# Substitutions in a nanobody against a formaldehyde-activating protein

Our target is the glutathione-dependent formaldehyde-activating protein from Hyphomonas.

Here is its sequence: MAERMKGRCLCGAVQFEGTLKDGDEFGVCHCNTCQHWNGGPGMATEMVSMNISGESHLTWYSSSEWAERGFCAGCGSNLFYRLKENRDLYFVQVGCLDEPGRLTLAEHIFIEEMPGHYDFTGNAPRLTGAEFLARLQGE

And here is our starting nanobody, numbered sequentially along the chain: EVQLVESGGGLVQAGGSLRLSCAASGSISGVFMMGWYRQAPGKQRVVVASINYRGSLDYSNSVKGRFTISRDNAKNTVYLQMNSLKPEDTAVYYCWLLLRPDEGYWGQGTQVTVSS

The two are predicted to dock like this:
């Protein structure tokens, strides 16, 4: 049975609840786009069956032809990434969940784009973009 | 620069099957997400199936249980196996690939027509 989890922006005006798609795991994306959006790497987990309250405070920024990023217009909390053509699947910033400590870091991607001034503890796999592509091929 | 080439479309009777292929070539330094969109005449383009950087699969409700996204073990090729086809599946099917969350590419599309 898939796990439900709740979260909110910093000020609480946007609140949400959804189902964790891949259990209690999250990934870290070190690509330049995530760095510019967050002021640091993207730490996200996939959620579906989202129920969002306070939508009048939620603003969607069209970050590309493909995607939009959701944030609270009041406090500026970055909450979501989703495809414009698949708005039922949310990549949710883990720090905005009510119980973020329940999630385990599963992997890093685009490790070749990680700046040298930070690092992470633990032994989660560290994938380049090319290694990630090979992982998809290695079914 | 990335190129995506779809193939495998065509005309099929309702209840039939087709297998679409999408070959990716060029400077592919990574894959955030790959998938298939379709656009029916006079309608908006919608996602059919995707696979993301974690290997997670996602399907639209209209195709769950009938369509399967997969990859060839040996190639930069993704497939869409379409079974139990219905006339409402008639559309142009586009392969797409996101190298990064905000950088993506489309194929040219392949027509699928399902006759009753």
């Amino acid at each position: 049975m898939a796990e439900r989890m709740k979260g909110r922006c910093l000020c609480g005006a946007v609140q949400f609840e959804g189902t964790l798609k891949d259990g209690d795991e999250f990934g870290v994306c070190h690509c330049n786009t995530c760095q510019h959006w967050n002021g640091g790497p993207g730490m996200a987990t996939e959620m579906v069956s989202m129920n969002i309250s306070g939508e009048s405070h939620l603003t969607w920024y069209s970050s590309s032809e493909w995607a939009e990023r959701g944030f609270c217009a009041g406090c500026g909390s970055n909450l979501f990434y989703r495809l414009k053509e698949n708005r039922d699947l949310y990549f949710v910033q883990v720090g905005c969940l009510d119980e973020p400590g329940r999630l385990t870091l599963a992997e890093h991607i685009f490790i070749e784009e990680m700046p040298g001034h930070y690092d992470f503890t633990g032994n989660a796999p560290r994938l380049t973009g090319a290694e990630f592509l090979a992982r998809l091929q290695g079914e | 620069e990335v190129q995506l080439v779809e193939s495998g479309g065509g005309l099929v009777q309702a209840g039939g099957s087709l297998r679409l292929s999408c070959a990716a070539s060029g400077s592919i330094s990574g894959v955030f997400m790959m998938g298939w969109y379709r656009q029916a005449p006079g309608k908006q383009r919608v996602v059919v199936a995707s696979i993301n950087y974690r290997g997670s699969l996602d399907y639209s409700n209209s195709v769950k249980g009938r369509f399967t996204i997969s990859r060839d073990n040996a190639k930069n090729t993704v497939y869409l196996q379409m079974n139990s086809l219905k006339p409402e599946d008639t559309a142009v099917y586009y392969c797409w690939l996101l190298l990064r969350p905000d950088e993506g590419y489309w194929g040219q599309g392949t027509q699928v027509t399902v006759s009753s």

Every structure and outcome we discuss is a computed prediction, with nothing measured.

## Lysine, tyrosine and lysine in place of Ser50, Leu98 and Pro101

The Lys50/Tyr98/Lys101 variant, modelled with the target, is seemingly a far weaker binder than our template, meaning the best design so far. In the template's CDR3 loop, Leu98 rests against target Trp66, while Pro101 meets target Tyr81 through packing and a backbone hydrogen bond. Ser50 has no stable partner. The variant cannot be placed reliably, so we can only suspect that the larger side chains disturb this aromatic packing.

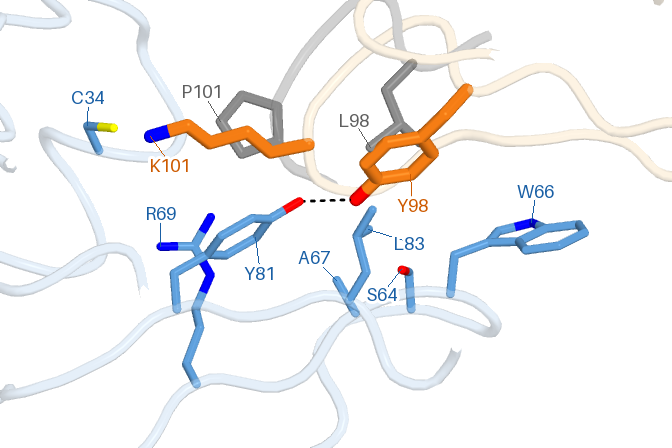
Lysine in place of Pro101 and tyrosine in place of Leu98 near target Trp66 and Tyr81, with old side chains gray, new ones orange and target residues blue. The close-ups each come from a single predicted structure, whose polar contacts are dashed; the discussion ignores those that don't recur across predictions.

## Aspartate, tyrosine and glycine in place of Ser56, Asp58 and Arg100

Predicted engagement of the target by the Asp56/Tyr58/Gly100 variant wanes sharply. In the template, Ser56 hydrogen-bonds to target Lys21 and Asp22, Asp58 to target Asn86, and Arg100 forms a salt bridge with target Glu113. No dependable complex emerges, but glycine cannot supply that bridge, and Asp56 may repel target Asp22.

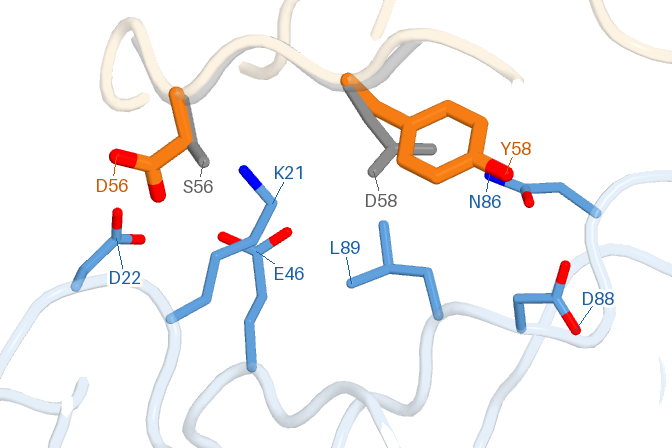
Tyrosine in place of Asp58 and aspartate in place of Ser56, overlaid on the template's pose near target Lys21, Asp22 and Asn86.

## Valine, lysine and tryptophan in place of Phe32, Arg54 and Glu103

Val32 with Lys54 and Trp103: a far worse binder, by prediction. The template's Phe32 lies against target Tyr81 and Phe91, Arg54 bridges target Glu25 and Glu107, and Glu103 makes no lasting contact. Valine offers less surface, and lysine may span two acids less well, but the variant's position is too uncertain to tell.

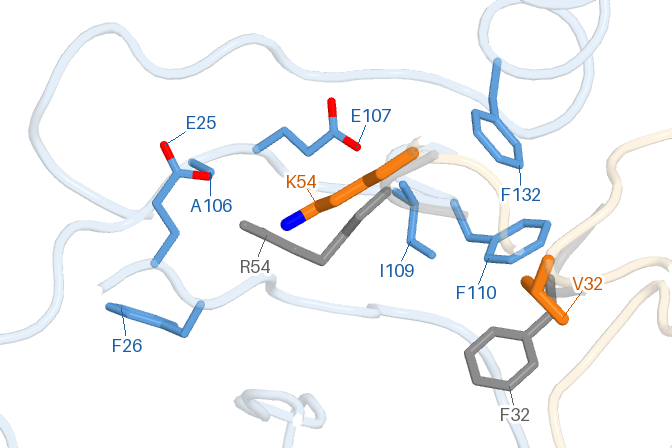
Lysine in place of Arg54 and valine in place of Phe32, with target Glu25, Glu107 and Phe110.

## Tyrosine and methionine in place of Phe32 and Tyr53

The modelled Tyr32/Met53 variant is seemingly no different as a binder. Both positions give up target Phe91 and pick up target Phe110, while Tyr32 keeps target Tyr81 and Met53 keeps target Ile109 and Phe132. This step looks like an even trade of hydrophobic contacts, and our template stays.

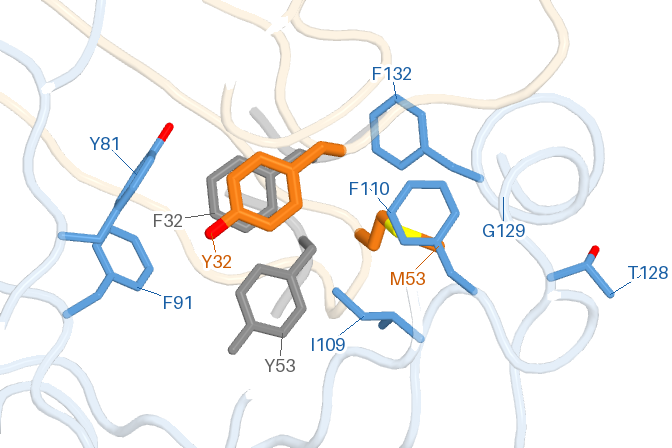
Methionine in place of Tyr53 and tyrosine in place of Phe32, with target Tyr81, Phe91, Ile109 and Phe110.

## Asparagine and methionine in place of Asp58 and Pro101

Computed engagement by the Asn58/Met101 variant falls steeply. We remove a negative charge beside target Lys21 and a rigid ring beside target Tyr81. Proline may hold CDR3 in shape, but without a trustworthy structure we cannot trace either effect.

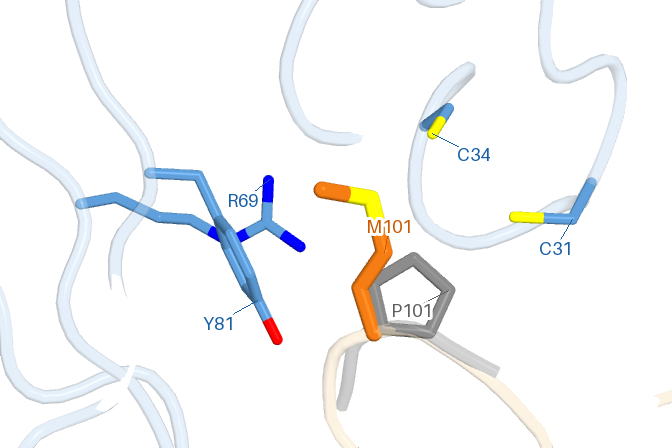
Methionine in place of Pro101, with target Cys31, Arg69 and Tyr81.

## Aspartate, methionine and serine in place of Ser56, Leu98 and Arg100

Asp56 with Met98 and Ser100: a much worse predicted binder. Again we put an acid near target Asp22 and remove the arginine that pairs with target Glu113, this time also changing the leucine against target Trp66. The new contacts are unresolved, so any of the three could contribute.

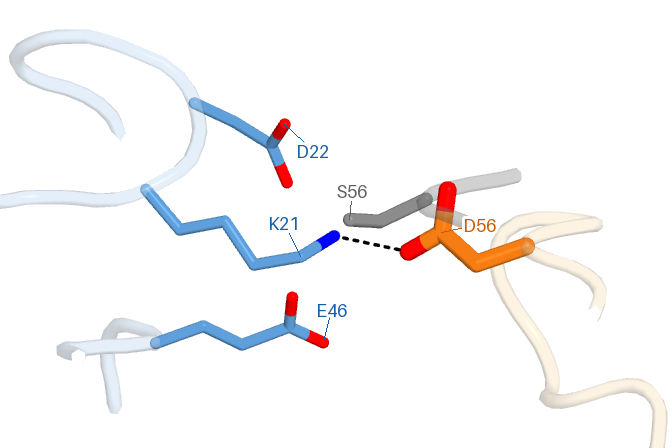
Aspartate in place of Ser56, with target Lys21, Asp22 and Glu46.

## Glutamine, serine and tyrosine in place of Leu99, Arg100 and Asp102

The Gln99/Ser100/Tyr102 variant, as modelled, seems a far weaker binder. The template's Leu99 only grazes target Phe110, but Asp102 hydrogen-bonds to target Ser63 and pairs with target Arg69. With Arg100 also gone, CDR3 loses both charges that form its salt bridges. That is a plausible cause, although the variant has no reliable placement.

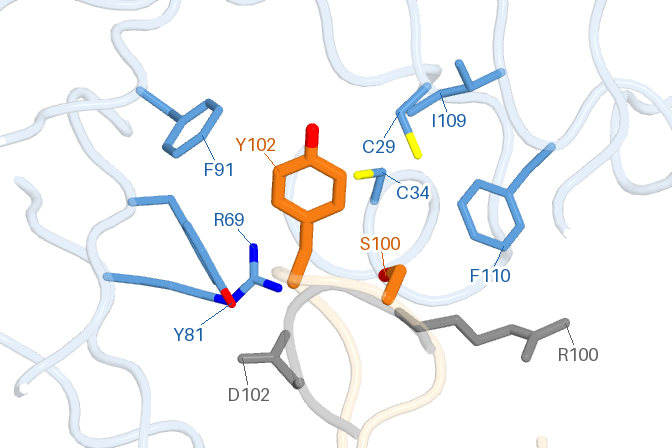
Tyrosine in place of Asp102 and serine in place of Arg100, with target Arg69, Tyr81 and Phe110.

## Tyrosine, glutamine and asparagine in place of Arg54, Asp58 and Arg100

Predicted engagement by the Tyr54/Gln58/Asn100 variant wanes greatly. All three replacements are neutral, leaving target Glu25, Glu107 and Glu113 without their arginine partners. We have no credible complex to inspect, but this acidic surface probably favors positive charge.

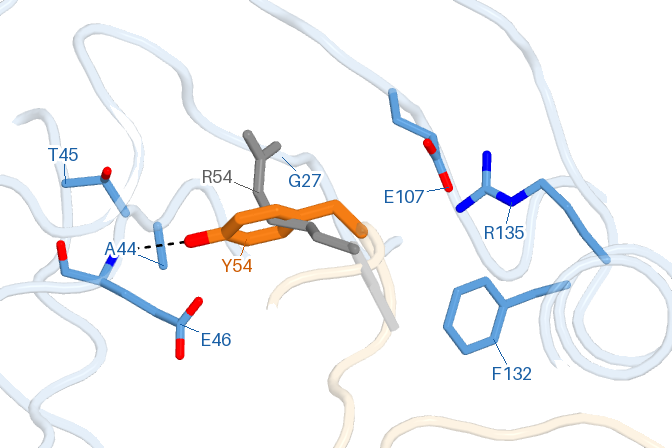
Tyrosine in place of Arg54, with target Glu46, Glu107 and Phe132.

## Threonine and glutamate in place of Asp58 and Leu99

Thr58 with Glu99: essentially no change in predicted binding. Asp58 touches target Lys21 and Leu89 and hydrogen-bonds to target Asn86, whereas Thr58 hardly reaches any of them. Glu99, like leucine, just brushes target Phe110. The aspartate's contacts appear dispensable here, and the starting design remains our template.

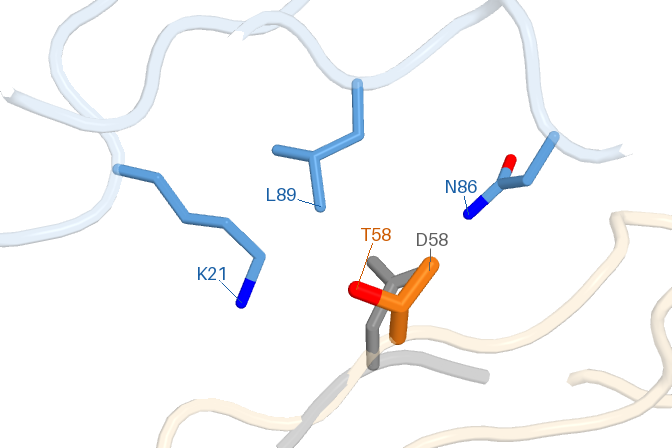
Threonine in place of Asp58, with target Lys21, Asn86 and Leu89.

## Valine and isoleucine in place of Tyr53 and Arg100

The Val53/Ile100 variant, modelled in complex, is seemingly a weaker binder. Tyr53 covers target Phe91, Ile109 and Phe132, of which valine reaches only Ile109. Ile100 keeps target Phe110 and adds target Cys31 and Thr33, but forfeits the salt bridge. The added packing apparently falls short of the combined losses.

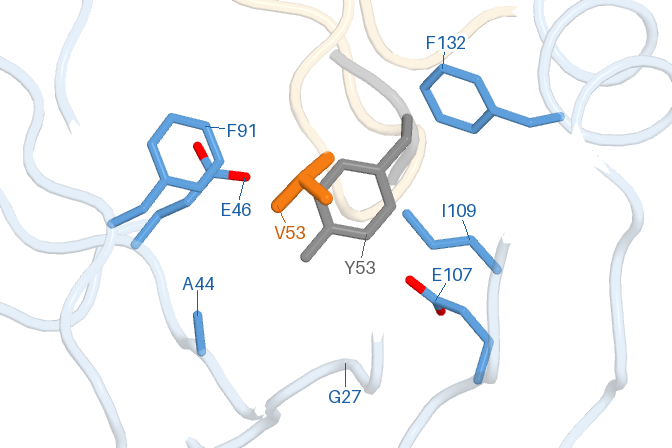
Valine in place of Tyr53, with target Phe91, Ile109 and Phe132.

## Threonine, arginine and glycine in place of Ser50, Ser56 and Pro101

Computed engagement by the Thr50/Arg56/Gly101 variant drops sharply. Arginine brings bulk and positive charge near target Lys21, and glycine may loosen the loop at target Tyr81. Both explanations are conjecture, since the nanobody finds no convincing position.

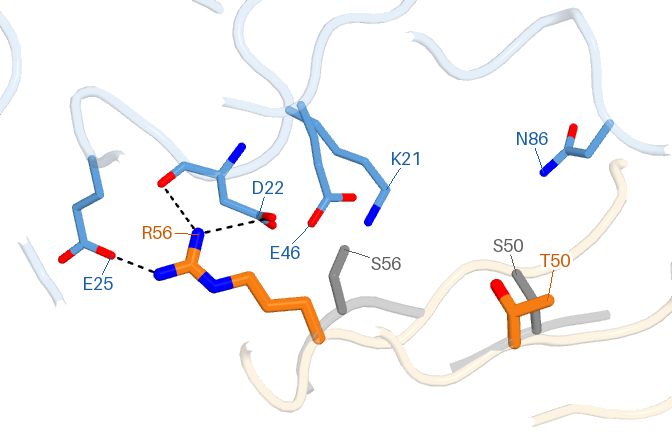
Arginine in place of Ser56 and threonine in place of Ser50, with target Lys21, Asp22 and Asn86.

## Serine and glutamate in place of Asn52 and Asp102

Ser52 with Glu102: a better predicted binder, and our new template. Ser52 preserves the hydrogen bond to target Glu46 and adds packing against target Phe91. Glu102 retains the links to target Ser63 and Arg69 and gains a hydrogen bond to target Thr33, perhaps through its longer reach. Both substitutions in this step conserve the original chemistry, and we cannot divide the credit between them.

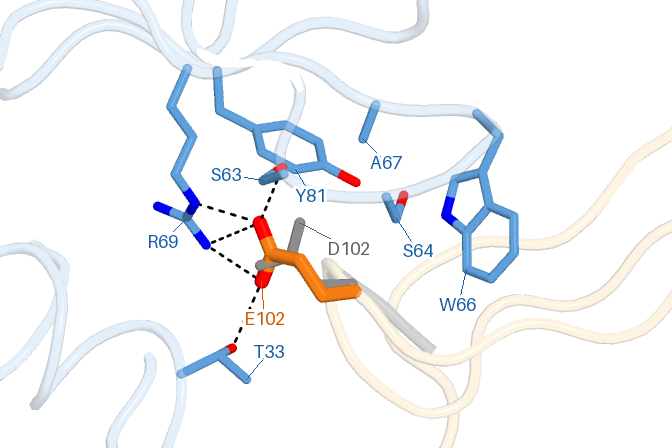
Glutamate in place of Asp102, with target Thr33, Ser63 and Arg69.

## Serine and tryptophan in place of Gly30 and Ser56

The modelled Ser30/Trp56 variant is seemingly a much weaker binder. Where glycine scarcely makes contact, Ser30 meets target Phe110 and hydrogen-bonds to target Glu112. Trp56, however, exchanges hydrogen bonds to target Asp22 and Glu46 for packing against Asp22. Nearby, the binder's Leu57 loses its backbone bond to target Lys21, and its Asp58 loses packing. The large ring may unsettle this version of CDR2.

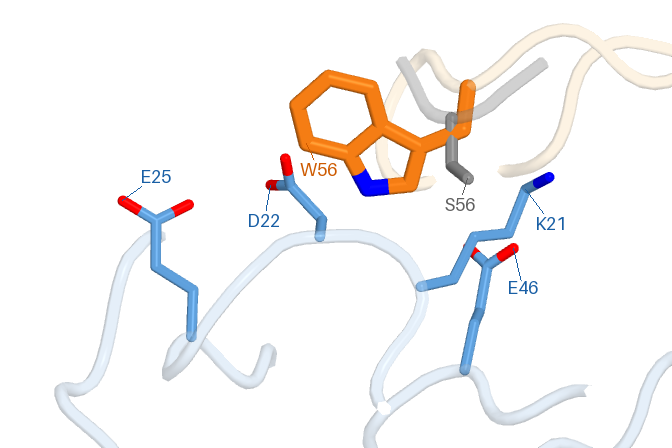
Tryptophan in place of Ser56, with target Lys21, Asp22 and Glu46.

## Threonine and glutamate in place of Asp58 and Leu99, alongside Ser52 and Glu102

Predicted engagement by the Thr58/Glu99 variant intensifies greatly, and we carry both forward. Thr58 gives up the aspartate's salt bridge to target Lys21 and hydrogen bond to target Asn86, settling against target Asp88 and Leu89. Glu99 still only skims target Phe110, while the binder's Arg54 gains a bridge to target Asp22.

A neutral residue may sit more easily beside target Asp88. Remember, though, that this pair makes little difference in the starting design, so its benefit appears to depend on Ser52, Glu102 or both.

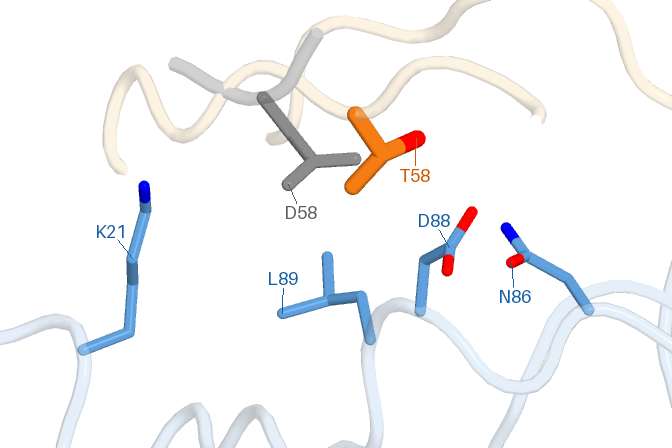
Threonine in place of Asp58, with target Lys21, Asp88 and Leu89.

## Serine and tryptophan in place of Gly30 and Ser56, alongside Thr58 and Glu99

Ser30 with Trp56: no real change in computed binding, so the template stands. Ser30 rests against target Phe110 and Gly129. Trp56 loses serine's hydrogen bond to target Glu46, but lies along target Lys21 and Asp22 and hydrogen-bonds to the latter. A costly pair is now tolerated, possibly because CDR2 accommodates the ring better with Thr58.

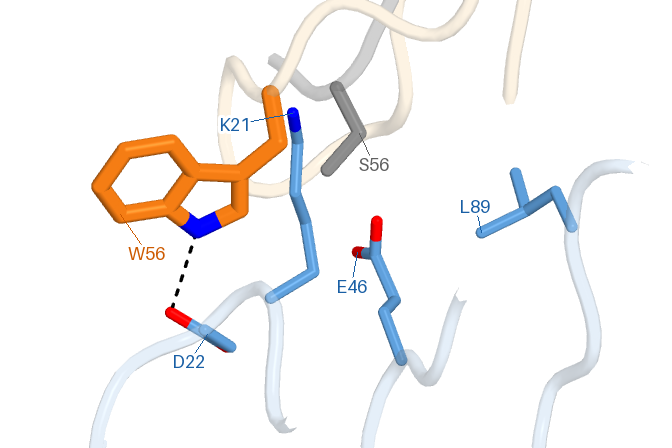
Tryptophan in place of Ser56, with target Lys21, Asp22, Glu46 and Leu89.

## Glutamate and methionine in place of Pro101 and Tyr105

The Glu101/Met105 variant, modelled with the target, seems a far weaker binder. Glu101 keeps the contacts with target Tyr81 and even bridges to target Arg69, but loses proline's packing against target Cys29 and Cys31. Binder position 105 hardly meets target Trp66 either way. Further off, the binder's Thr58 loses its packing. The new salt bridge may be poor compensation for proline's shape.

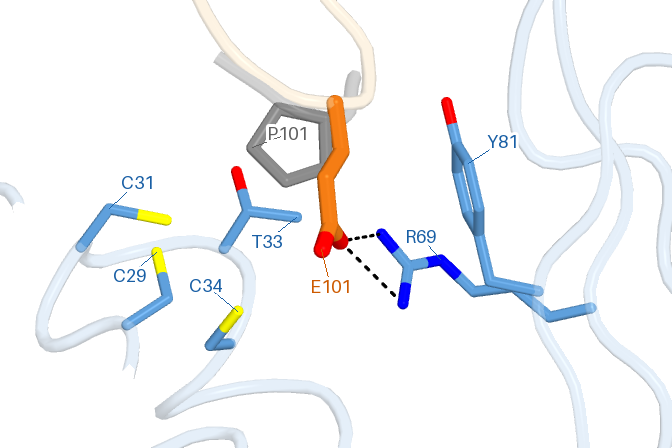
Glutamate in place of Pro101, with target Cys29, Cys31, Arg69 and Tyr81.

## Serine, tryptophan and serine in place of Gly30, Ser56 and Leu57

Predicted engagement by the Ser30/Trp56/Ser57 variant intensifies, and all three enter the template. Ser30 again meets target Phe110 and Gly129, and Trp56 target Lys21 and Asp22. That pair alone is neutral on the same template, so Ser57 makes the difference here. It restores the backbone hydrogen bond to target Lys21, which the template's Leu57 only grazes. Leucine makes this bond in the starting design, so serine probably helps indirectly, by letting the altered loop settle.

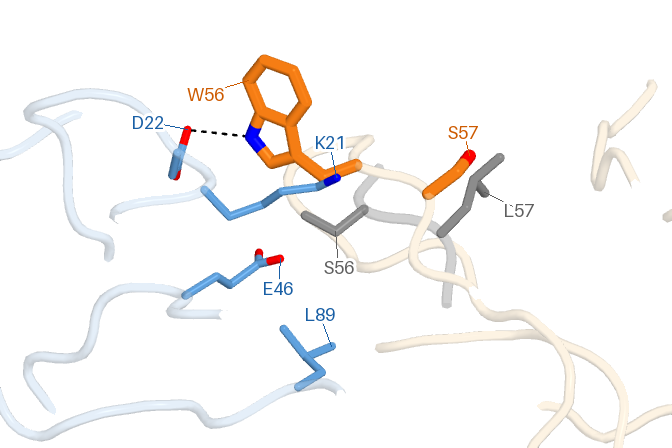
Tryptophan in place of Ser56 and serine in place of Leu57, with target Lys21 and Asp22.

## Threonine and tyrosine in place of Phe32 and Glu99

Thr32 with Tyr99: a far worse predicted binder, so we keep our template. There, Phe32 in CDR1 lies against target Tyr81 and Phe91, while Glu99 scarcely reaches target Phe110. A small, polar threonine probably cannot cover those two aromatic rings. But this step yields no dependable complex, and the bulkier Tyr99 could also contribute.

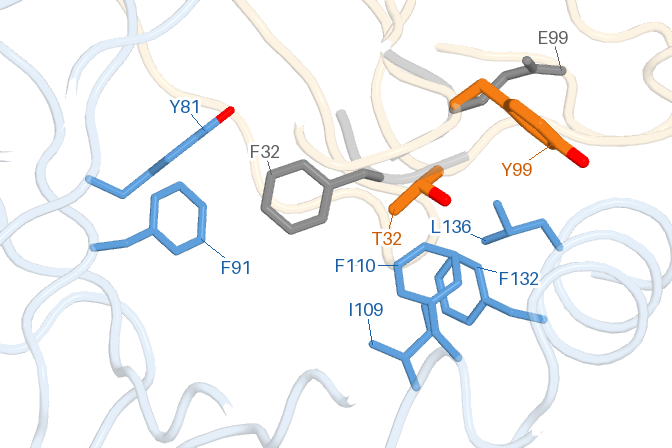
Threonine in place of Phe32 and tyrosine in place of Glu99, overlaid on the template's pose near target Tyr81, Phe91 and Phe110.

## What this target wants from a binder

Our best design carries Ser30, Ser52, Trp56, Ser57, Thr58, Glu99 and Glu102, and is predicted to bind far better than the start.

Here is its sequence: EVQLVESGGGLVQAGGSLRLSCAASGSISSVFMMGWYRQAPGKQRVVVASISYRGWSTYSNSVKGRFTISRDNAKNTVYLQMNSLKPEDTAVYYCWLLERPEEGYWGQGTQVTVSS

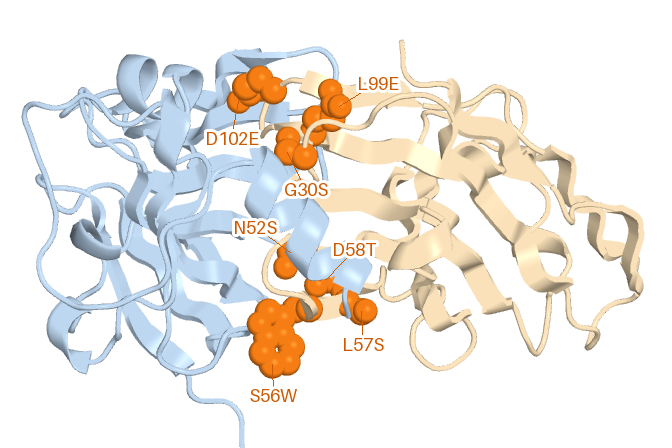
The final complex, with the target pale blue, the nanobody pale orange and side chains that differ from the start as orange spheres.

The predictions favor hydrophobic packing supported by matched charges. The binder's Phe32, Met33 and Tyr53 cover the patch around target Phe91, its Leu98 meets target Trp66, and its Pro101 fits against target Tyr81. Arginines at binder positions 54 and 100 face the target's acids, while an acid at 102 pairs with target Arg69.

In CDR2, they favor small hydroxyl-bearing residues at 52, 57 and 58, with tryptophan at 56 tolerated only in some settings. They disfavor every variant tried that removes either arginine, replaces Pro101, puts a small side chain at 32 or 53, or charges position 56, although each such substitution comes with others. And they favor retesting, because the same substitutions can fare very differently once the template changes.